User: A lone histidine sits among the hydrophobic and charged side chains of a helical site on the target, a DUF7674 family protein from Lactococcus taiwanensis. The binder is a nanobody, numbered sequentially along its chain.

Target: MINYDNANYVLINKFPKMREIYLEDEDYYEDLPYLFYESEFTPYIMKLIDTNSITQLKEVFEFIEKLLEMGDERLRTLVGVSVVESLFFENKFMENFEELSKLMGKHTLMEFHQCTDFKNRIENEQKK

Starting nanobody: EVQLVESGGGLVQAGGSLRLSCVASGISFNLYFMAWYRQPPGNERDWVATILNDVEFYADSVKGRFTVSRDNAKNTLYLQMNSLEPEDTATYYCWDIVKNIWGQGTLVTVSS

The predicted pose of the binder on its target:
Amino acid sequence: MINYDNANYVLINKFPKMREIYLEDEDYYEDLPYLFYESEFTPYIMKLIDTNSITQLKEVFEFIEKLLEMGDERLRTLVGVSVVESLFFENKFMENFEELSKLMGKHTLMEFHQCTDFKNRIENEQKK
Amino acid sequence: EVQLVESGGGLVQAGGSLRLSCVASGISFNLYFMAWYRQPPGNERDWVATILNDVEFYADSVKGRFTVSRDNAKNTLYLQMNSLEPEDTATYYCWDIVKNIWGQGTLVTVSS
């Protein structure tokens, strides 16, 4: 079962580097999955982009797709806010989006589509 | 520099059809993450359709009537608009989301 309550557990079981980081300060991260995903998982993804680590990026986006497809609503919100939206506003990520989008499933693409509505709303508010 | 230029707008009677084009100019352009928006007179800009790779998304108000598509060989994004209603009257804009570039818009007026 994949849900918000085990979000940190499923992440650290999948990625050894994330496990190393988690175990160094387990009490700090245990009840703060938004913090862990945004401050550690999203930068990990950005590092993989910087090193052109395509095989690992494929595993990352397969994992993200699984969370969005099979997770509960709270987990989908976590992933949407702390990972997808954070990546969408990273210039380096967006510069590589064409190739990276080829690694994404439809649930991940839907989340990135929803970010376009958010970006448009921000731009309209700035005009006002 | 990259520019987007919309065309194909005009005056059409209700029930009619129009095909809008958005032509991208520049050295490297692929149109894989593009959107159509529209701004009705005196109103805010509204989302119409998005194409992301081969997946299409539509606003409920246009679903079944409008189709977004692209032709990468021509660097052109299309919006096919069928069964037009007076409520579809607006300036239509294309948006390259990755490059954050908007076109200048093309006016569509649907008369009753």

How should I read the trials?

Advisor: Each compares a nanobody substitution with the working design, the best so far. Structures and binding effects alike are a model's predictions, plausible guesses rather than measurements.

User: Is predicted binding worse or better with L52->Y in CDR2?

Advisor: Far worse. L52 rests against target F97 and L109, whereas the tyrosine variant cannot be placed reliably. A bulky ring with a polar tip may not fit this hydrophobic spot.

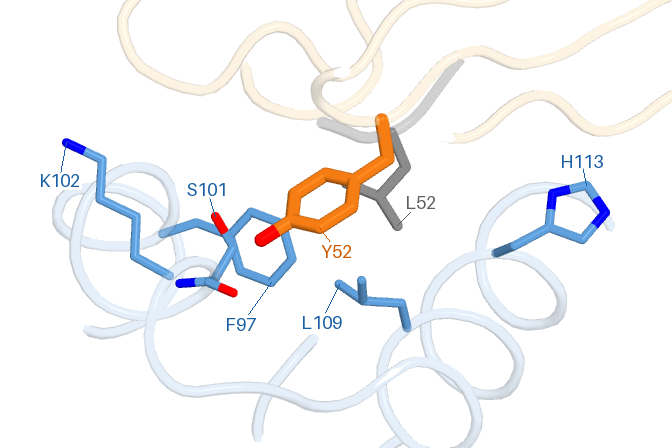
L52->Y overlaid on the earlier pose near target F97, L109 and H113, with the old side chain gray, the new orange and target residues blue. Here and below, any dashes link polar atoms that lie close in one sampled model; some don't hold up in repeat predictions, and the text doesn't count them.

User: Is the nanobody predicted to bind better with I97->V in CDR3?

Advisor: Yes, better, and V97 enters the working design. Like isoleucine, it touches target F88 and T116 and hydrogen-bonds through its backbone to K119. Valine is one carbon smaller, but the unchanged contacts don't explain the gain.

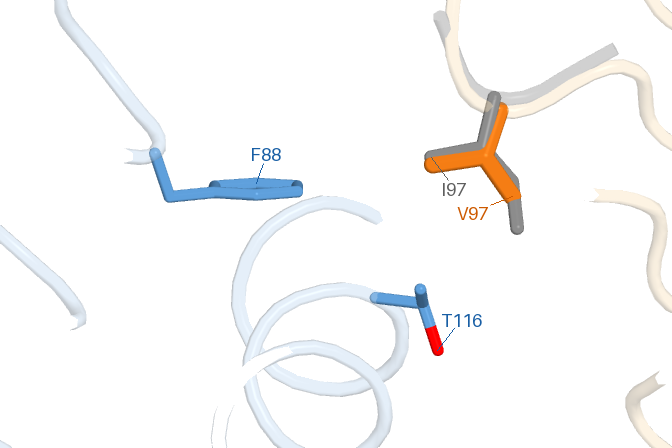
I97->V beside target F88 and T116.

User: Is modelled binding preserved, improved or reduced following N100->K in CDR3?

Advisor: Greatly reduced. N100 lies against target K119 and hydrogen-bonds to E123. Lysine loses that bond and brings a positive charge close to K119, probably causing repulsion. Nanobody W95 also loses contact with K119.

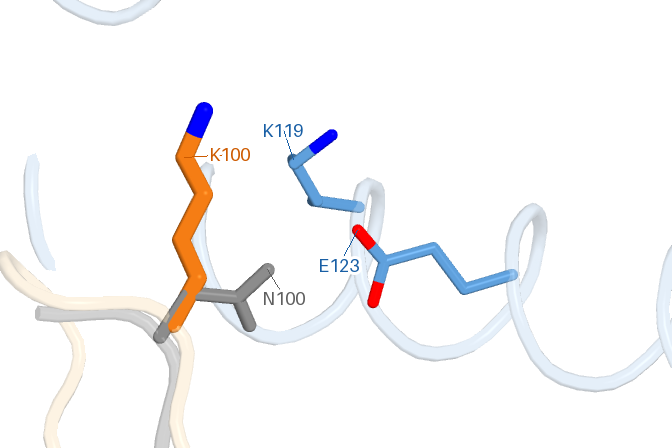
N100->K with target K119 and E123.

User: What is the predicted verdict on N100->L?

Advisor: Detrimental. Leucine cannot hydrogen-bond to target E123 and only grazes T116 and K119. The pose shifts, making new contacts elsewhere but pulling nanobody Y32 off target F97 and E98. This charged spot seems to need a polar partner.

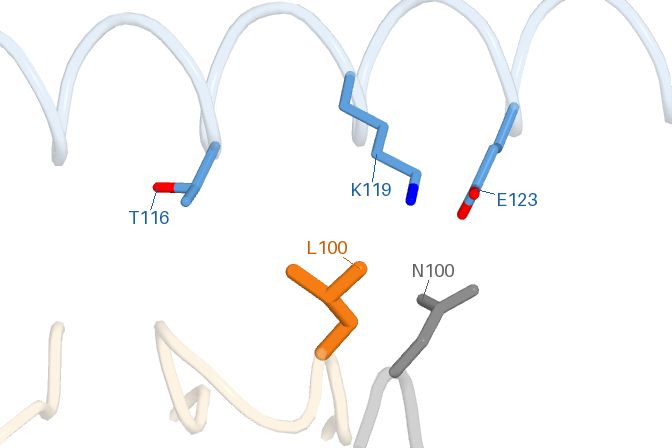
N100->L near target T116, K119 and E123.

User: Does F33->Y in CDR1 make predicted binding worse or better?

Advisor: Worse. Both rings sit against target F97 and T116, and tyrosine adds a hydrogen bond to T116. However, nanobody F57 loses target H113, and W95 loses target K119. Accommodating the hydroxyl may cost more than its bond repays.

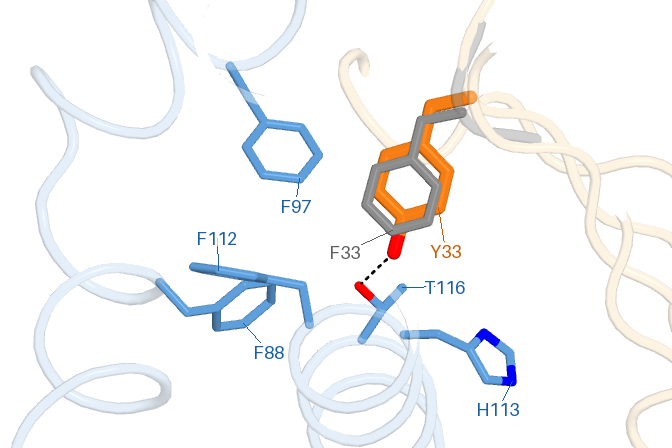
F33->Y among target F88, F97, F112, H113 and T116.

User: Should we expect better binding with T50->L in CDR2?

Advisor: No, worse. In the working design, T50 hydrogen-bonds to the site's histidine, target H113. Leucine offers only nonpolar contact there, and a new contact between nanobody F33 and target M94 apparently doesn't compensate.

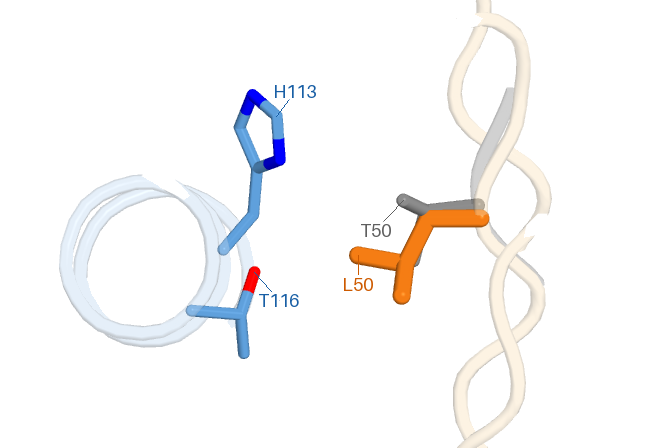
T50->L beside target H113 and T116.

User: Does Y32->F in CDR1 preserve, improve or reduce predicted binding?

Advisor: It reduces it. The ring still meets target F97 and E98, but without the hydroxyl, the hydrogen bond to the E98 backbone disappears. Nanobody F57 also leaves target L109. A ring here may need that polar anchor.

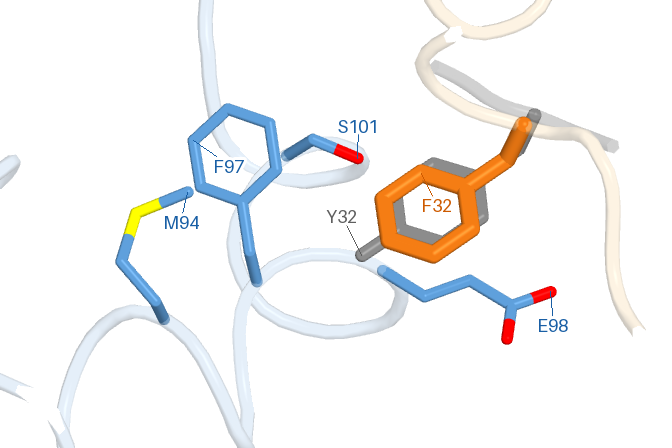
Y32->F near target M94, F97, E98 and S101.

User: And the computed verdict on T50->V?

Advisor: Detrimental. Valine has nearly threonine's shape and touches target H113, but cannot hydrogen-bond to it. With leucine also faring worse, the hydroxyl looks more important than size.

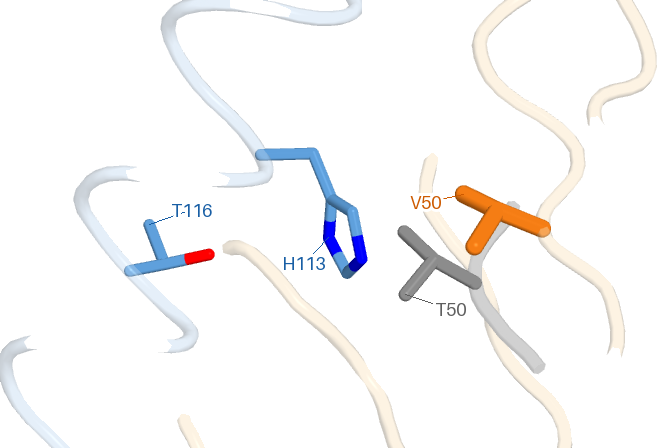
T50->V with target H113 and T116.

User: Is modelled binding worse or better with N53->T in CDR2?

Advisor: Worse. N53 hydrogen-bonds to target S101, while threonine merely brushes S101 and L109. Its hydroxyl probably sits too near the backbone to reach as the amide does.

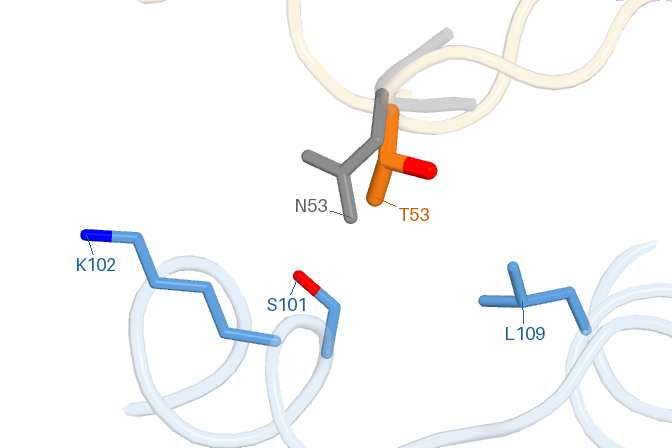
N53->T near target S101, K102 and L109.

User: Does the model predict better binding with N100->S?

Advisor: No, worse. Serine keeps the hydrogen bond to target E123 but gives up the packing against K119. Polarity alone seems insufficient, since only asparagine, among the residues tried, makes both contacts.

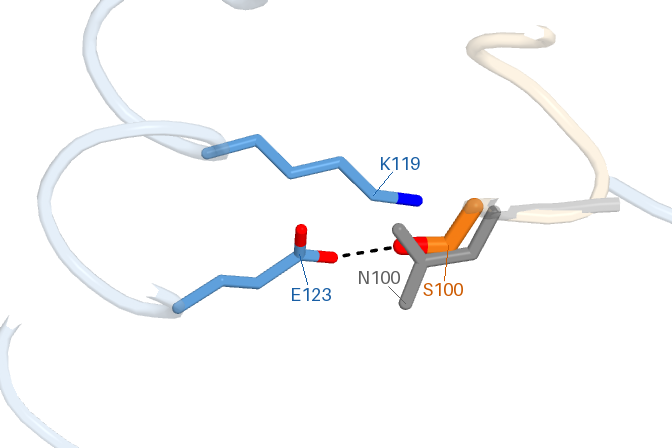
N100->S beside target K119 and E123.

User: Is predicted binding preserved, improved or reduced after F33->L?

Advisor: Reduced. Leucine still touches target F97 and T116, and nanobody L52 gains target F112 and H113. But the hydrogen bonds from nanobody Y32 and N53 to target E98 and S101 vanish. The flat ring may help position the surrounding loops.

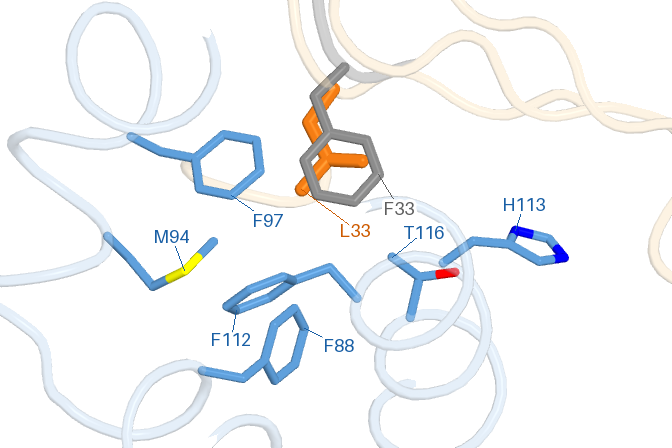
F33->L among target F88, M94, F97, F112, H113 and T116.

User: What verdict is predicted for N53->D?

Advisor: Strongly detrimental. Aspartate loses the bond to target S101 and finds no lasting partner, while nanobody Y32 loses its bond to target E98 and F57 leaves target L109. Despite its similar shape, aspartate is charged and cannot donate a hydrogen bond, and either difference could matter.

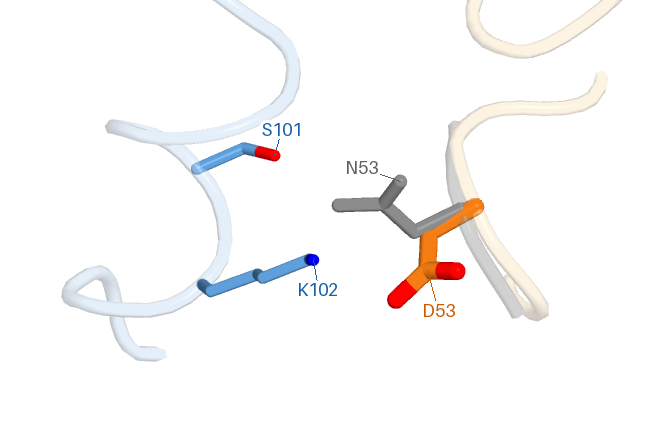
N53->D near target S101 and K102.

User: Is binding expected to be worse or better with N53->S?

Advisor: Worse. Serine holds no stable contact with the target, and the same neighboring contacts disappear as with aspartate. All the replacements tried lose the bond to target S101, suggesting that it takes a neutral amide's reach and chemistry.

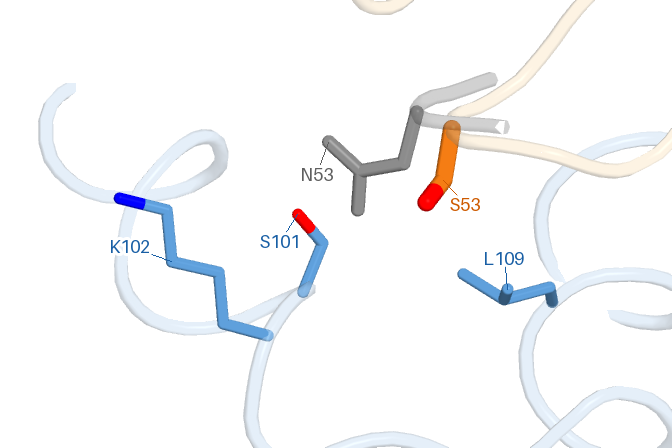
N53->S with target S101, K102 and L109.

User: Does V98->I in CDR3 give better predicted binding?

Advisor: No, worse. V98 only skims target M94. Isoleucine reaches target F97, but nanobody Y32 and N53 lose their hydrogen bonds to target E98 and S101. The extra bulk may nudge those loops out of place.

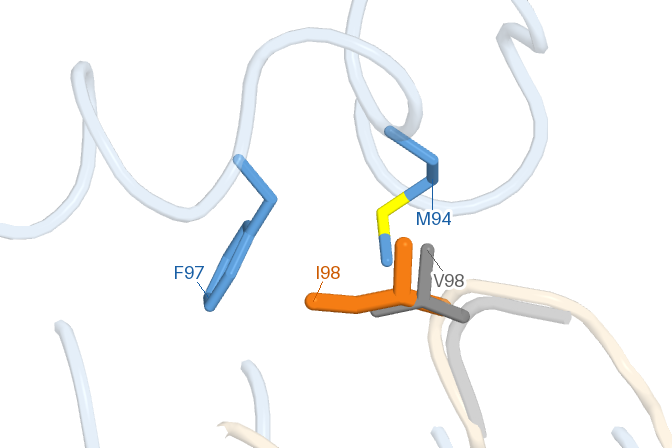
V98->I beside target M94 and F97.

User: Is computed binding preserved, improved or reduced following Y32->P?

Advisor: Improved, so P32 joins V97 in the working design. Proline keeps contact with target E98 but gives up F97 and the backbone hydrogen bond. Nanobody F33 gains target F88 and F112, and framework R45 hydrogen-bonds to target N120, although F57 and W102 lose contacts with target L109 and N120, respectively.

Phenylalanine lost the same bond and fared worse, so that bond isn't the whole story. Compact, rigid proline may let F33 settle deeper among the target's aromatic rings.

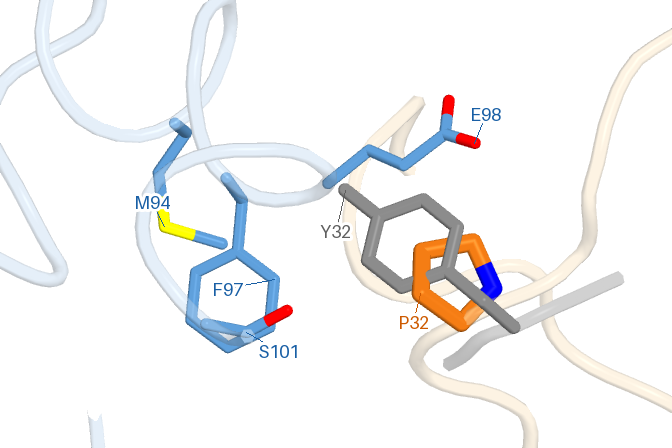
Y32->P near target M94, F97, E98 and S101.

User: What is the modelled verdict on F33->W?

Advisor: Neutral, and F33 stays. Tryptophan keeps target F88, F97, F112 and T116, trading H113 for M94. Nanobody T50 loses its hydrogen bond to target H113, L52 loses contact with that histidine, and Y37 replaces R45 in bonding to target N120. The gains and losses appear to cancel.

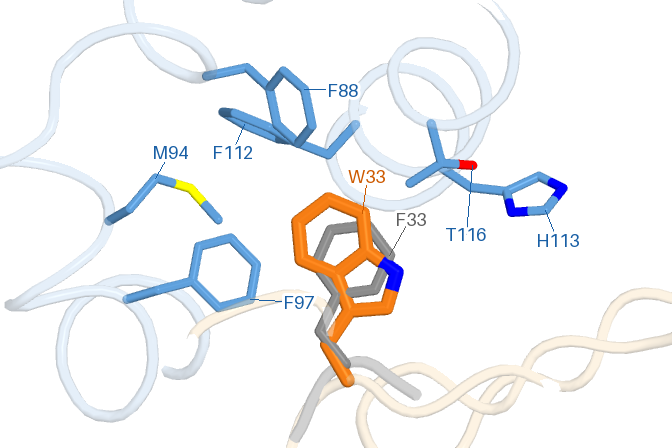
F33->W among target F88, M94, F97, F112, H113 and T116.

User: Is predicted binding worse or better with V55->L in CDR2?

Advisor: Better, and L55 is carried forward. Valine hardly reaches target L109, whereas the longer leucine lies against both L109 and K106, presumably along the lysine's hydrocarbon stem. That packing seems to outweigh a lost hydrogen bond between nanobody N53 and the target S101 backbone.

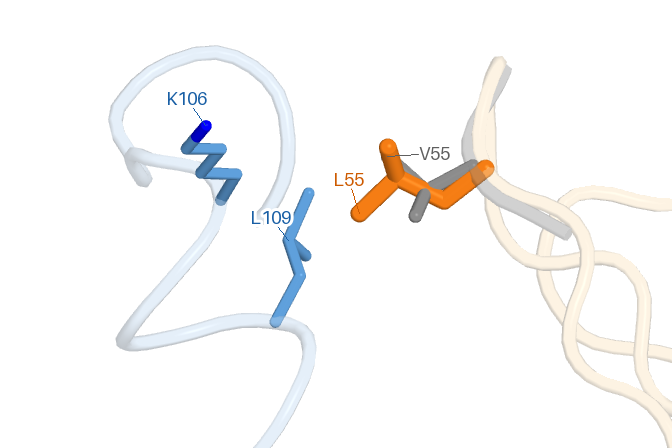
V55->L beside target K106 and L109.

User: Is the nanobody expected to bind better with L55->I?

Advisor: No, about the same, so L55 remains. Isoleucine meets target K106 and L109 just as leucine does, suggesting that size matters more here than branching.

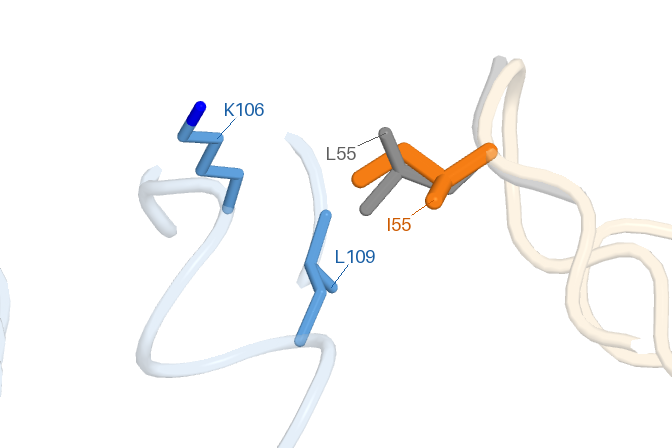
L55->I with target K106 and L109.

User: Which design is best overall?

Advisor: The one combining I97->V, Y32->P and V55->L. It is predicted to bind far better than the start, with a confidently modelled interface.

Final nanobody: EVQLVESGGGLVQAGGSLRLSCVASGISFNLPFMAWYRQPPGNERDWVATILNDLEFYADSVKGRFTVSRDNAKNTLYLQMNSLEPEDTATYYCWDVVKNIWGQGTLVTVSS

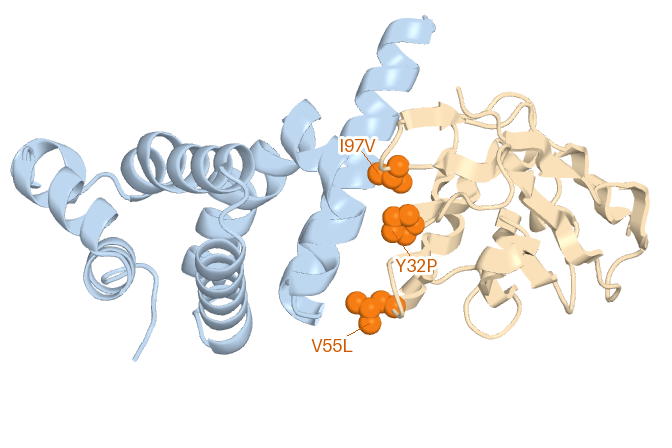
The whole final complex, with the target pale blue, the nanobody pale orange and side chains that differ from the start as orange spheres.

User: What does this target want from a binder?

Advisor: The predictions favor close-fitting hydrophobic side chains over the target's F88, F97, L109, F112 and T116. On the nanobody, that means phenylalanine or tryptophan at 33 with proline at 32, leucine at 52, leucine or isoleucine at 55, and valines at 97 and 98. Nanobody W47 and F57 flank target H113, and W95 covers target T116, K119 and N120, though no trial changes these three.

They also favor specific neutral polar partners: nanobody T50 for target H113, N53 for target S101, and N100 for target K119 and E123. They argue against making 50 or 100 hydrophobic, shortening 53 or 100, or putting aspartate at 53 or lysine at 100. Tyrosine at 33 or 52, leucine at 33, phenylalanine at 32 and extra bulk at 98 are likewise best avoided.